The target was a DUF1108 family protein from Staphylococcus aureus.

Target sequence: MLIETIATGSSGFNVDGFDFQLRVKKRAYSVEIVVLDHEGNSIDGLLVSDENDLYTALDILKQSIYEWIENNTDEQDRLINLVMKW

Starting nanobody, numbered sequentially along the chain: QVQLQESGGGLVQAGGSLRLSCAASGRTFRRYQMGWFRQAPGKEREFVAAINWRGDKTYDADSVKGRFAISRDNAKNTVYLQMNSLKPEDTAVYYCAASRLVSGPLGEDDVDYWGQGTQVTVSS

Structure prediction before any mutation:
Amino acid sequence: MLIETIATGSSGFNVDGFDFQLRVKKRAYSVEIVVLDHEGNSIDGLLVSDENDLYTALDILKQSIYEWIENNTDEQDRLINLVMKW
Amino acid sequence: QVQLQESGGGLVQAGGSLRLSCAASGRTFRRYQMGWFRQAPGKEREFVAAINWRGDKTYDADSVKGRFAISRDNAKNTVYLQMNSLKPEDTAVYYCAASRLVSGPLGEDDVDYWGQGTQVTVSS
Repeated sequence: MLIETIATGSSGFNVDGFDFQLRVKKRAYSVEIVVLDHEGNSIDGLLVSDENDLYTALDILKQSIYEWIENNTDEQDRLINLVMKW
Repeated sequence: QVQLQESGGGLVQAGGSLRLSCAASGRTFRRYQMGWFRQAPGKEREFVAAINWRGDKTYDADSVKGRFAISRDNAKNTVYLQMNSLKPEDTAVYYCAASRLVSGPLGEDDVDYWGQGTQVTVSS
């Protein structure tokens, strides 16, 4: 019931200086939430059938984002991004 | 990609117990909800149990409630199904499943990866 009120769409965001997109897509009995990198490649995706699970879903995706950063960027780029925030 | 391999099936007397294991290969095991399905001869595959990614919530089919317990060991990338008080109607091929569905009971359409199955036979 409440899951049907979640709007489809996408929104960009930044983590530790790296750009991502969160894309939300309705399915018959669930909502698919996908995180994309800056080039539009899928990093991870989840299905949510109950709106009470949305924060849990975002926690899982957040861990996937940090794993992606660790595996797909070098340490020097991460340090430069942190300094640029200062 | 996740690959799932079941083990622990076999022949057991009614009233007995078995513990099924499902080993997952792949560093992404921790993010999946894991579950078990079963298929008896001539019947549709049915949901048995599921456990969320942290292992702190479980869901059981009514037919196995109180008798079966699902658990997971994220350090070993393994999910278990402890089956107690077995009945002849529990005879089936048991399948391990992994799903991107965050929580709740699983339908077949929710499953992203299936194991090959392990036979459980309960004699009367």

All structures, and all verdicts on whether an edit helped binding, came from computation rather than measurement.

The first mutant, L101P, replaced a leucine in the binder's CDR3 that rested against L47 on a target strand. Computed binding went down, and no reliable pose emerged. Proline may have distorted the backbone between binder R100 and V102, both of which hydrogen-bonded to the L47 main chain.

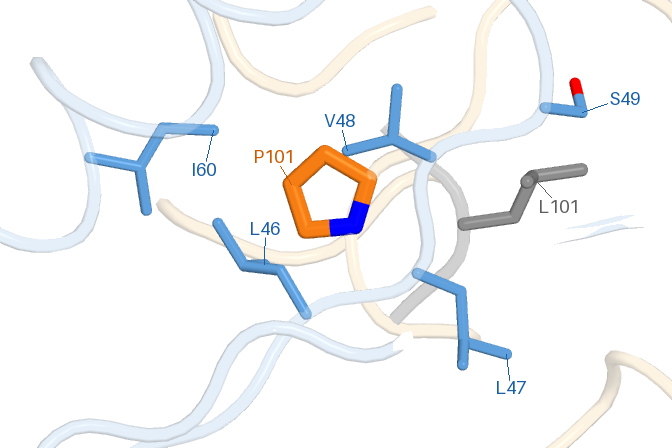
L101P overlaid on the earlier pose near target L46, L47 and V48, with the old side chain gray, the new one orange and target residues blue. Only one of the repeated predictions is pictured each time, with dashes for its possible hydrogen bonds; a bond that most other predictions lack is treated as absent in the text.

R27L/L101F exchanged the same leucine for an aromatic residue and removed a CDR1 arginine that grazed target N71. The mutant scored below the starting design and could not be placed with confidence. Phenylalanine may have fitted poorly against target L47, although either edit could have been responsible.

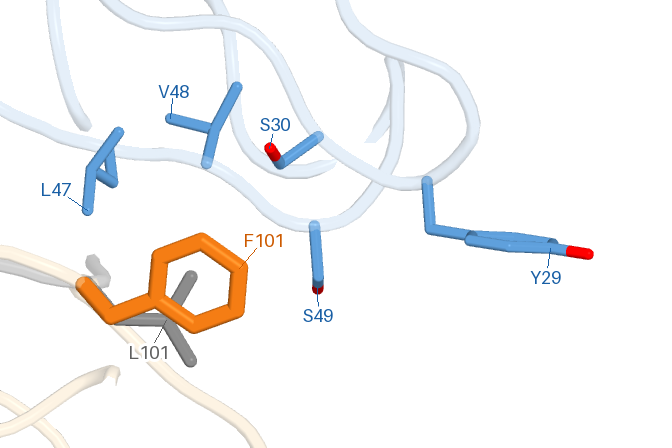
L101F beside target Y29, S30 and L47.

S103Y enlarged a CDR3 serine that lay in light contact with target S49 and D53. It was predicted to diminish binding and left the pose uncertain, perhaps because this polar spot had little room for a ring.

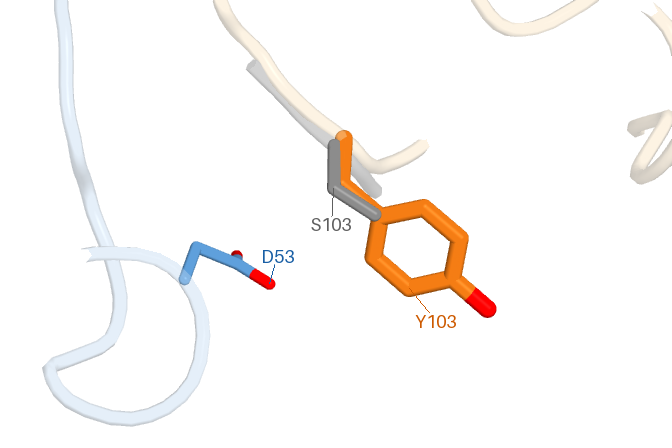
S103Y beside target D53.

R31W/V102D altered two well-connected residues. Binder R31, in CDR1, formed a salt bridge with target D44, hydrogen-bonded to the G45 backbone and touched L46. Binder V102 sat between the target's strand and helix, against L46, D53, T56, A57 and I60. The pair underperformed in silico, with no dependable pose. It removed a complementary charge and brought a carboxylate to a largely nonpolar patch beside target D53, both plausible costs.

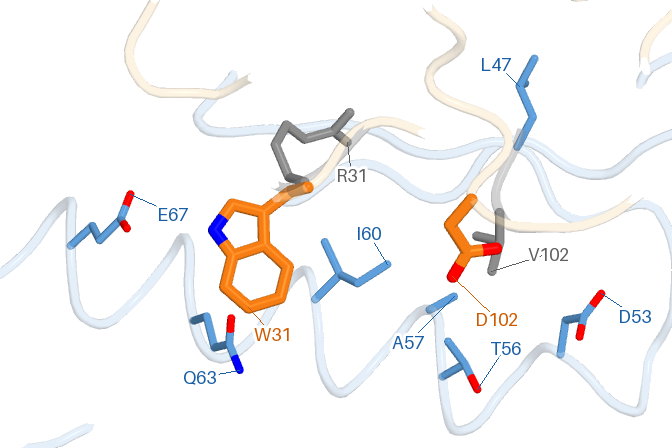
R31W/V102D overlaid on the earlier pose, with target D53, T56, I60 and E67.

D109P changed a CDR3 aspartate that had no persistent contact with the target. Computed binding was essentially unchanged, and the edit was not kept. The proline made no lasting contact either, which probably explained the indifference.

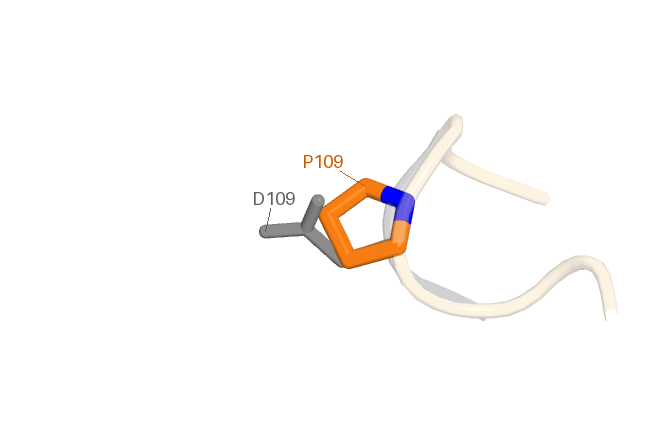
D109P, with no target residue near enough to be drawn.

R100K/L101P combined the earlier proline with an edit to binder R100, which paired with target E32, lay against G45 and L46, and approached the like charge of target R27. The combination was computed to be unfavorable, and its placement was unresolved. Since L101P alone had already lowered predicted binding, little could be inferred about the lysine.

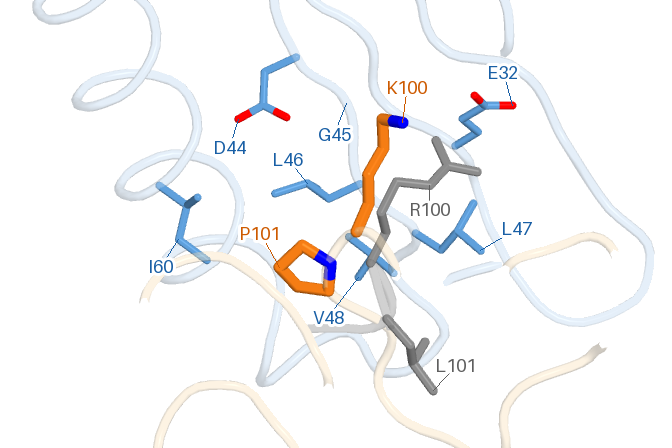
R100K/L101P near target E32, G45, L46 and L47.

R100Y/V102T replaced both binder residues that hydrogen-bonded to the backbone of target L47. This mutant scored below the starting design and yielded no trustworthy complex. Tyrosine could not form the salt bridge to target E32, and threonine brought a hydroxyl into the valine's nonpolar site; either might have mattered.

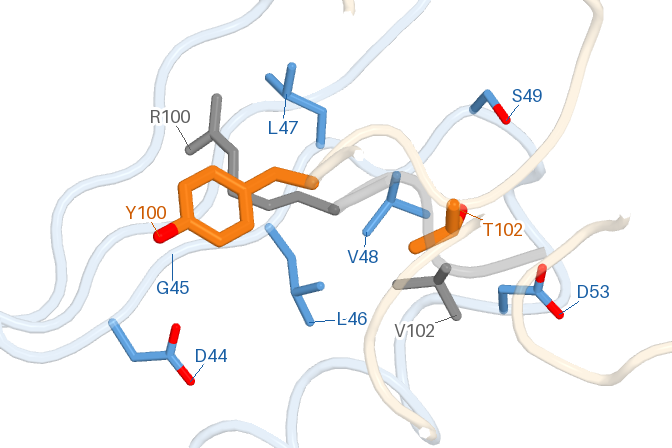
R100Y/V102T along target G45, L46, L47 and D53.

R54Y/G107R changed a CDR2 arginine that brushed target D59 and a CDR3 glycine with no stable contact. Computed binding went up, and the mutant became the current lead. Binder Y54 lay against T56 on the target helix and hydrogen-bonded to D59, while binder R107 rested on Y29 in a target loop. Binder R31 traded its hydrogen bond to G45 for one to S64, and binder W53 lost contact with Q63. Tyrosine offers both a packing surface and a hydroxyl, and arginine can lie along an aromatic ring, so both edits may have contributed.

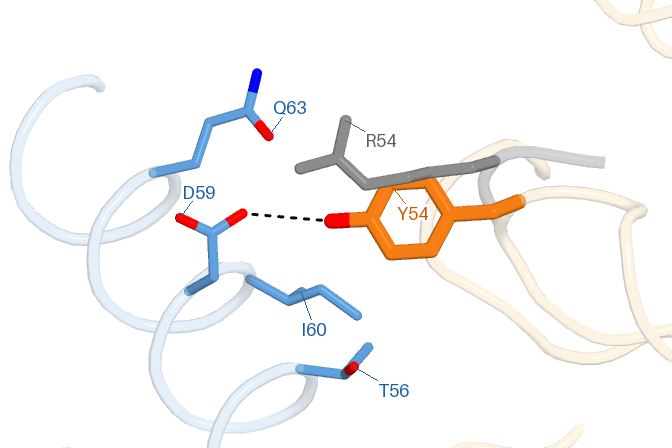
R54Y beside target T56, D59, I60 and Q63.

R31I/V102S removed the binder arginine that bridged to target D44 and S64, along with the valine nestled against L46, D53, T56 and A57. Predicted binding fell steeply, and no pose was convincing. Isoleucine could not supply the polar bonds, and serine probably left the valine's site underfilled.

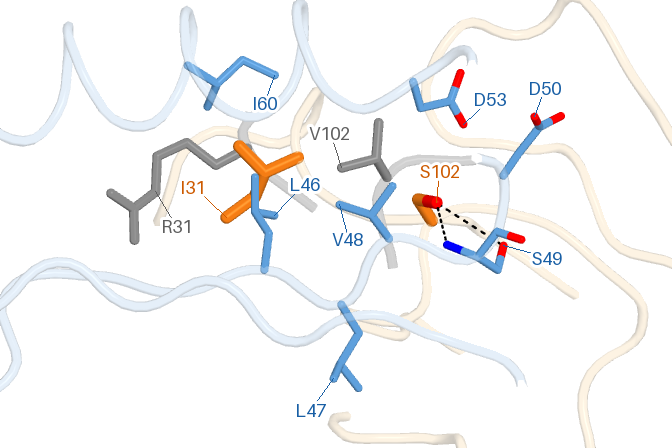
R31I/V102S near target L46, L47, D53 and I60.

R100I/V102F put a larger hydrophobic residue at that valine and replaced binder R100, which still contacted target E32, L46 and L47. The mutant scored far below the current lead, without a well-defined pose. The ring may have been too large for the space between strand and helix, though the loss of the arginine confounded this reading.

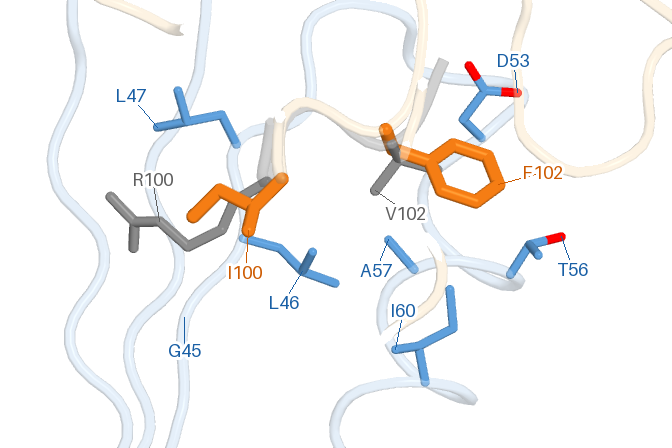
R100I/V102F among target L46, L47, T56 and A57.

L101W/V102T paired threonine at the valine with an edit to binder L101, which by then touched target L47, V48 and S49. It strongly underperformed in silico, and its position on the target was uncertain. Added bulk and added polarity may each have disturbed the close fit of CDR3 along the strand.

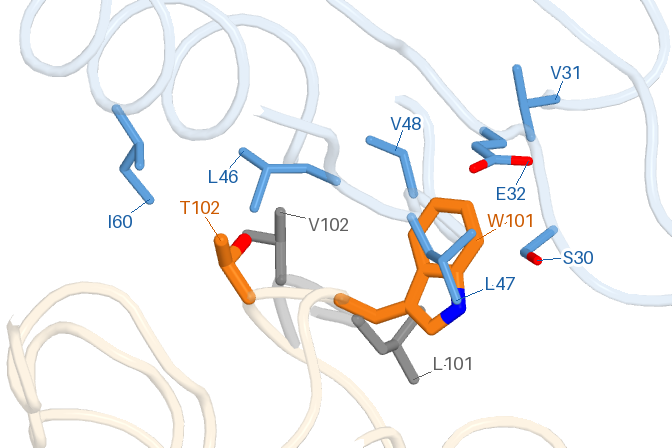
L101W/V102T overlaid on the earlier pose, with target S30, L46, L47 and V48.

R31L/R107G removed two binder arginines, one bonded to target D44 and S64 and the other resting on Y29. The edits were predicted to diminish binding severely, and no credible pose remained. Leucine could not pair with D44, and glycine had no side chain to cover Y29, so two separate anchors were probably lost.

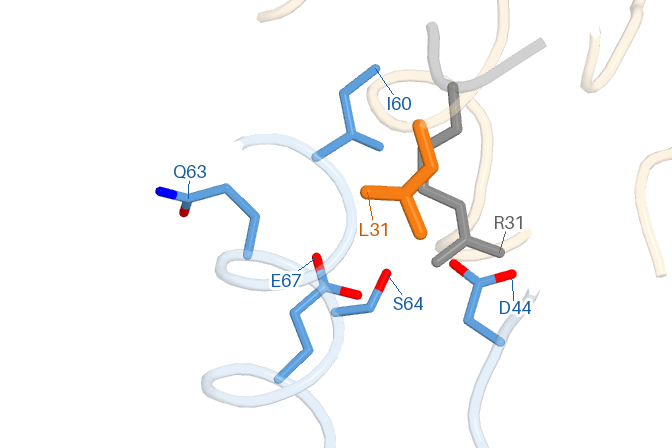
R31L near target D44, S64 and E67.

W53F shrank a CDR2 tryptophan that leaned on I60 of the target helix. The mutant scored about level with the current lead and was set aside. Phenylalanine kept no steady contact, suggesting that the tryptophan's packing had contributed little.

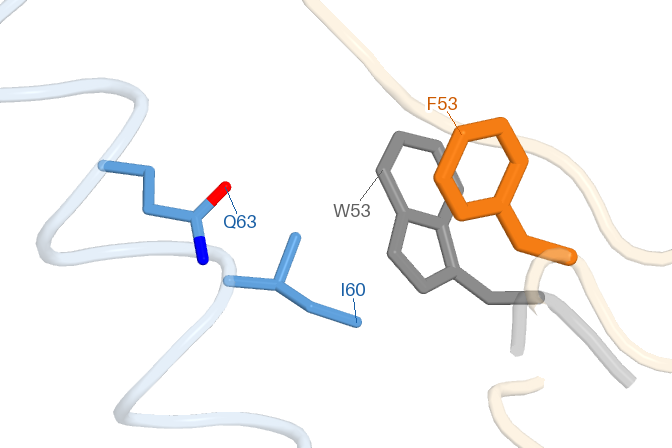
W53F beside target I60 and Q63.

D109P was then applied to the current lead, in which the backbone of binder D109 hydrogen-bonded to target R27. This time it was predicted to boost binding, and it was carried forward. The proline kept that bond and packed against target Y29, while binder D110 gained a salt bridge to target R27; binder R31 lost its bond to S64. Proline probably helped only once this part of CDR3 lay against the target loop, where its ring had a partner.

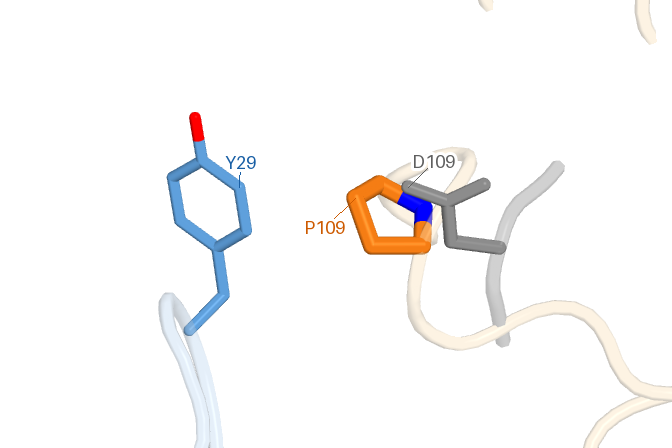
D109P beside target Y29.

L101D placed a charge at the binder leucine that spanned target L47, V48 and S49. Computed binding went down sharply. The aspartate still touched L47 and hydrogen-bonded to S49, and salt bridges appeared from binder R31 to target E67 and from binder K57 to target D53. However, contact with V48 disappeared, as did the contacts of binder P109 with Y29 and binder D110 with S30. The new polar pairs apparently could not replace the leucine's packing.

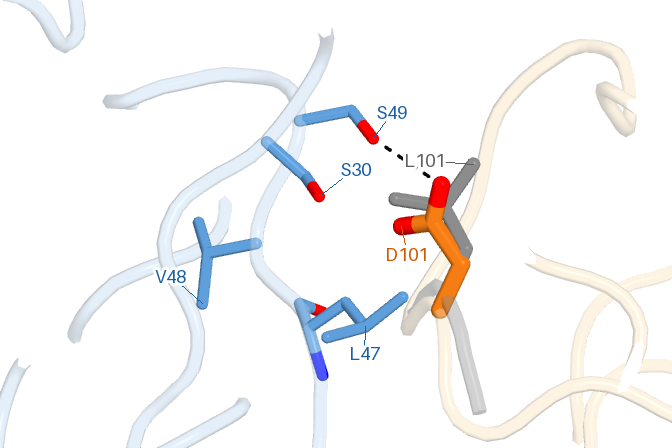
L101D beside target S30, L47, V48 and S49.

S99I/L101I exchanged that leucine for its isomer and enlarged a CDR3 serine that only skimmed target L47. The pair was computed to be highly unfavorable and gave no reliable pose. Branching close to the backbone may have suited this stretch poorly, but neither edit was tested alone.

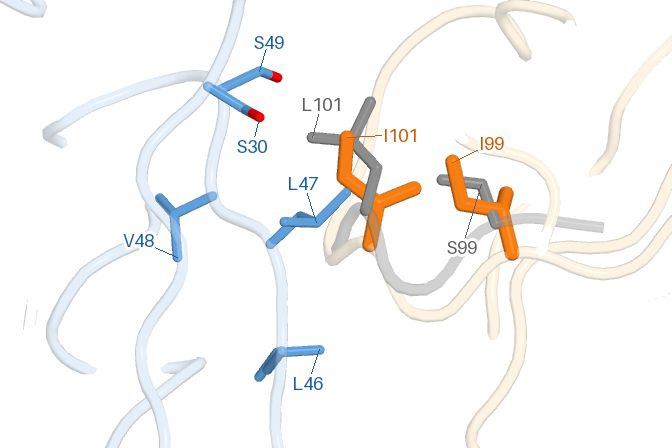
S99I/L101I near target S30, L46, L47 and V48.

Q33S/W53L shortened a CDR1 glutamine with no regular target contact and replaced the binder tryptophan on target I60. The mutant outperformed the current lead in silico and succeeded it. Binder L53 stayed on I60, and S33 remained out of contact. Binder Y54 and V102 both regained packing on target T56, while binder S103 lost a hydrogen bond to target D53. Smaller side chains may have let the binder settle against the helix, although the credit could not be divided between them.

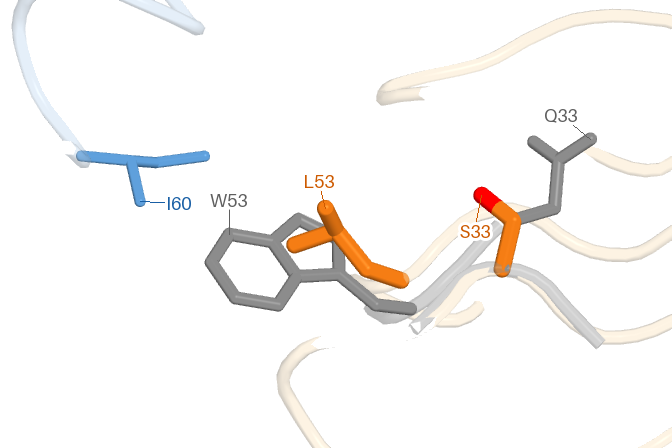
Q33S/W53L with target I60.

R100K/D110V altered binder R100, which lay on target L46 and bonded to the L47 backbone, and binder D110, which paired with target R27, hydrogen-bonded to S30 and touched L47. Predicted binding dropped markedly. Lysine preserved the arginine's contacts, but valine kept only L47, and binder P109 lost its backbone bond to target R27. The loss of the aspartate's polar network was the likelier cause.

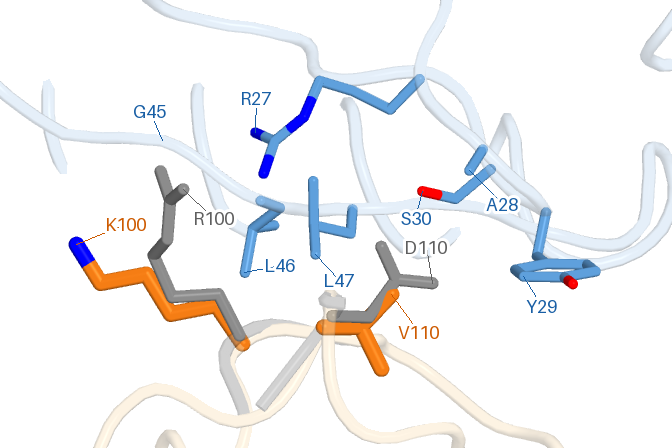
R100K/D110V with target R27, S30, L46 and L47.

S99I/R107M changed the binder serine at the edge of target L47 and the binder arginine on Y29. The mutant scored well below the current lead. Isoleucine packed on L47 and methionine still covered Y29, but binder L101 lost contact with S49 and binder P109 lost its bond to target R27. The extra bulk at position 99 may have displaced CDR3, consistent with the earlier S99I mutant, though a role for the lost charge could not be excluded.

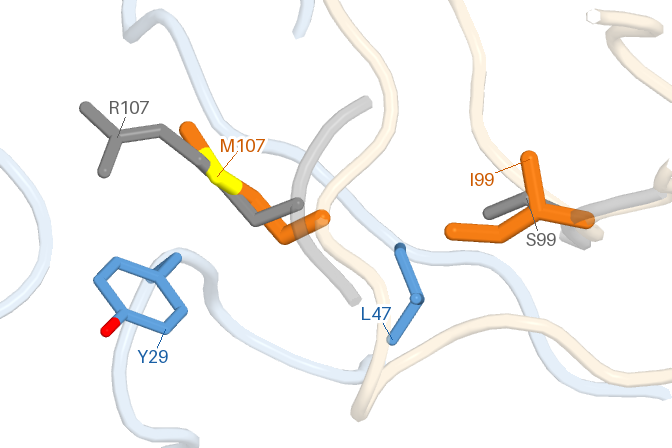
S99I/R107M beside target Y29 and L47.

The best design overall carried Q33S/W53L/R54Y/G107R/D109P. It scored far above the starting nanobody, and its interface was predicted with moderate confidence.

Final sequence: QVQLQESGGGLVQAGGSLRLSCAASGRTFRRYSMGWFRQAPGKEREFVAAINLYGDKTYDADSVKGRFAISRDNAKNTVYLQMNSLKPEDTAVYYCAASRLVSGPLREPDVDYWGQGTQVTVSS

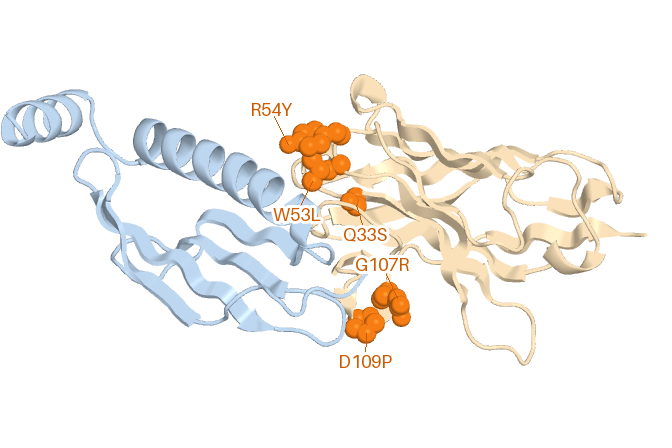
The final complex, with the target pale blue, the binder pale orange and side chains that differ from the start as orange spheres.

The predictions favored a CDR3 lying along the target strand, with the backbones of binder R100 and V102 bonded to target L47. Leucine at binder position 101 suited target L47, V48 and S49, and a compact, nonpolar valine at 102 suited the site between L46 and the helix. At the target loop, the preferred binder residues were arginine at 107 and proline at 109 against Y29, and aspartate at 110 for R27 and S30. Elsewhere, binder R31 supplied a positive charge for target D44 and a hydrogen bond for S64, while binder L53 and Y54 covered I60 and T56.

The predictions disfavored proline or aspartate at binder position 101 and tyrosine in place of the small serine at 103. Every mutant that replaced R31, R100, V102 or D110, or enlarged S99, also lowered computed binding, although those edits were only tested in pairs. On this evidence, the target favored a binder that kept the strand-binding core intact and added packing on the helix and loop to either side.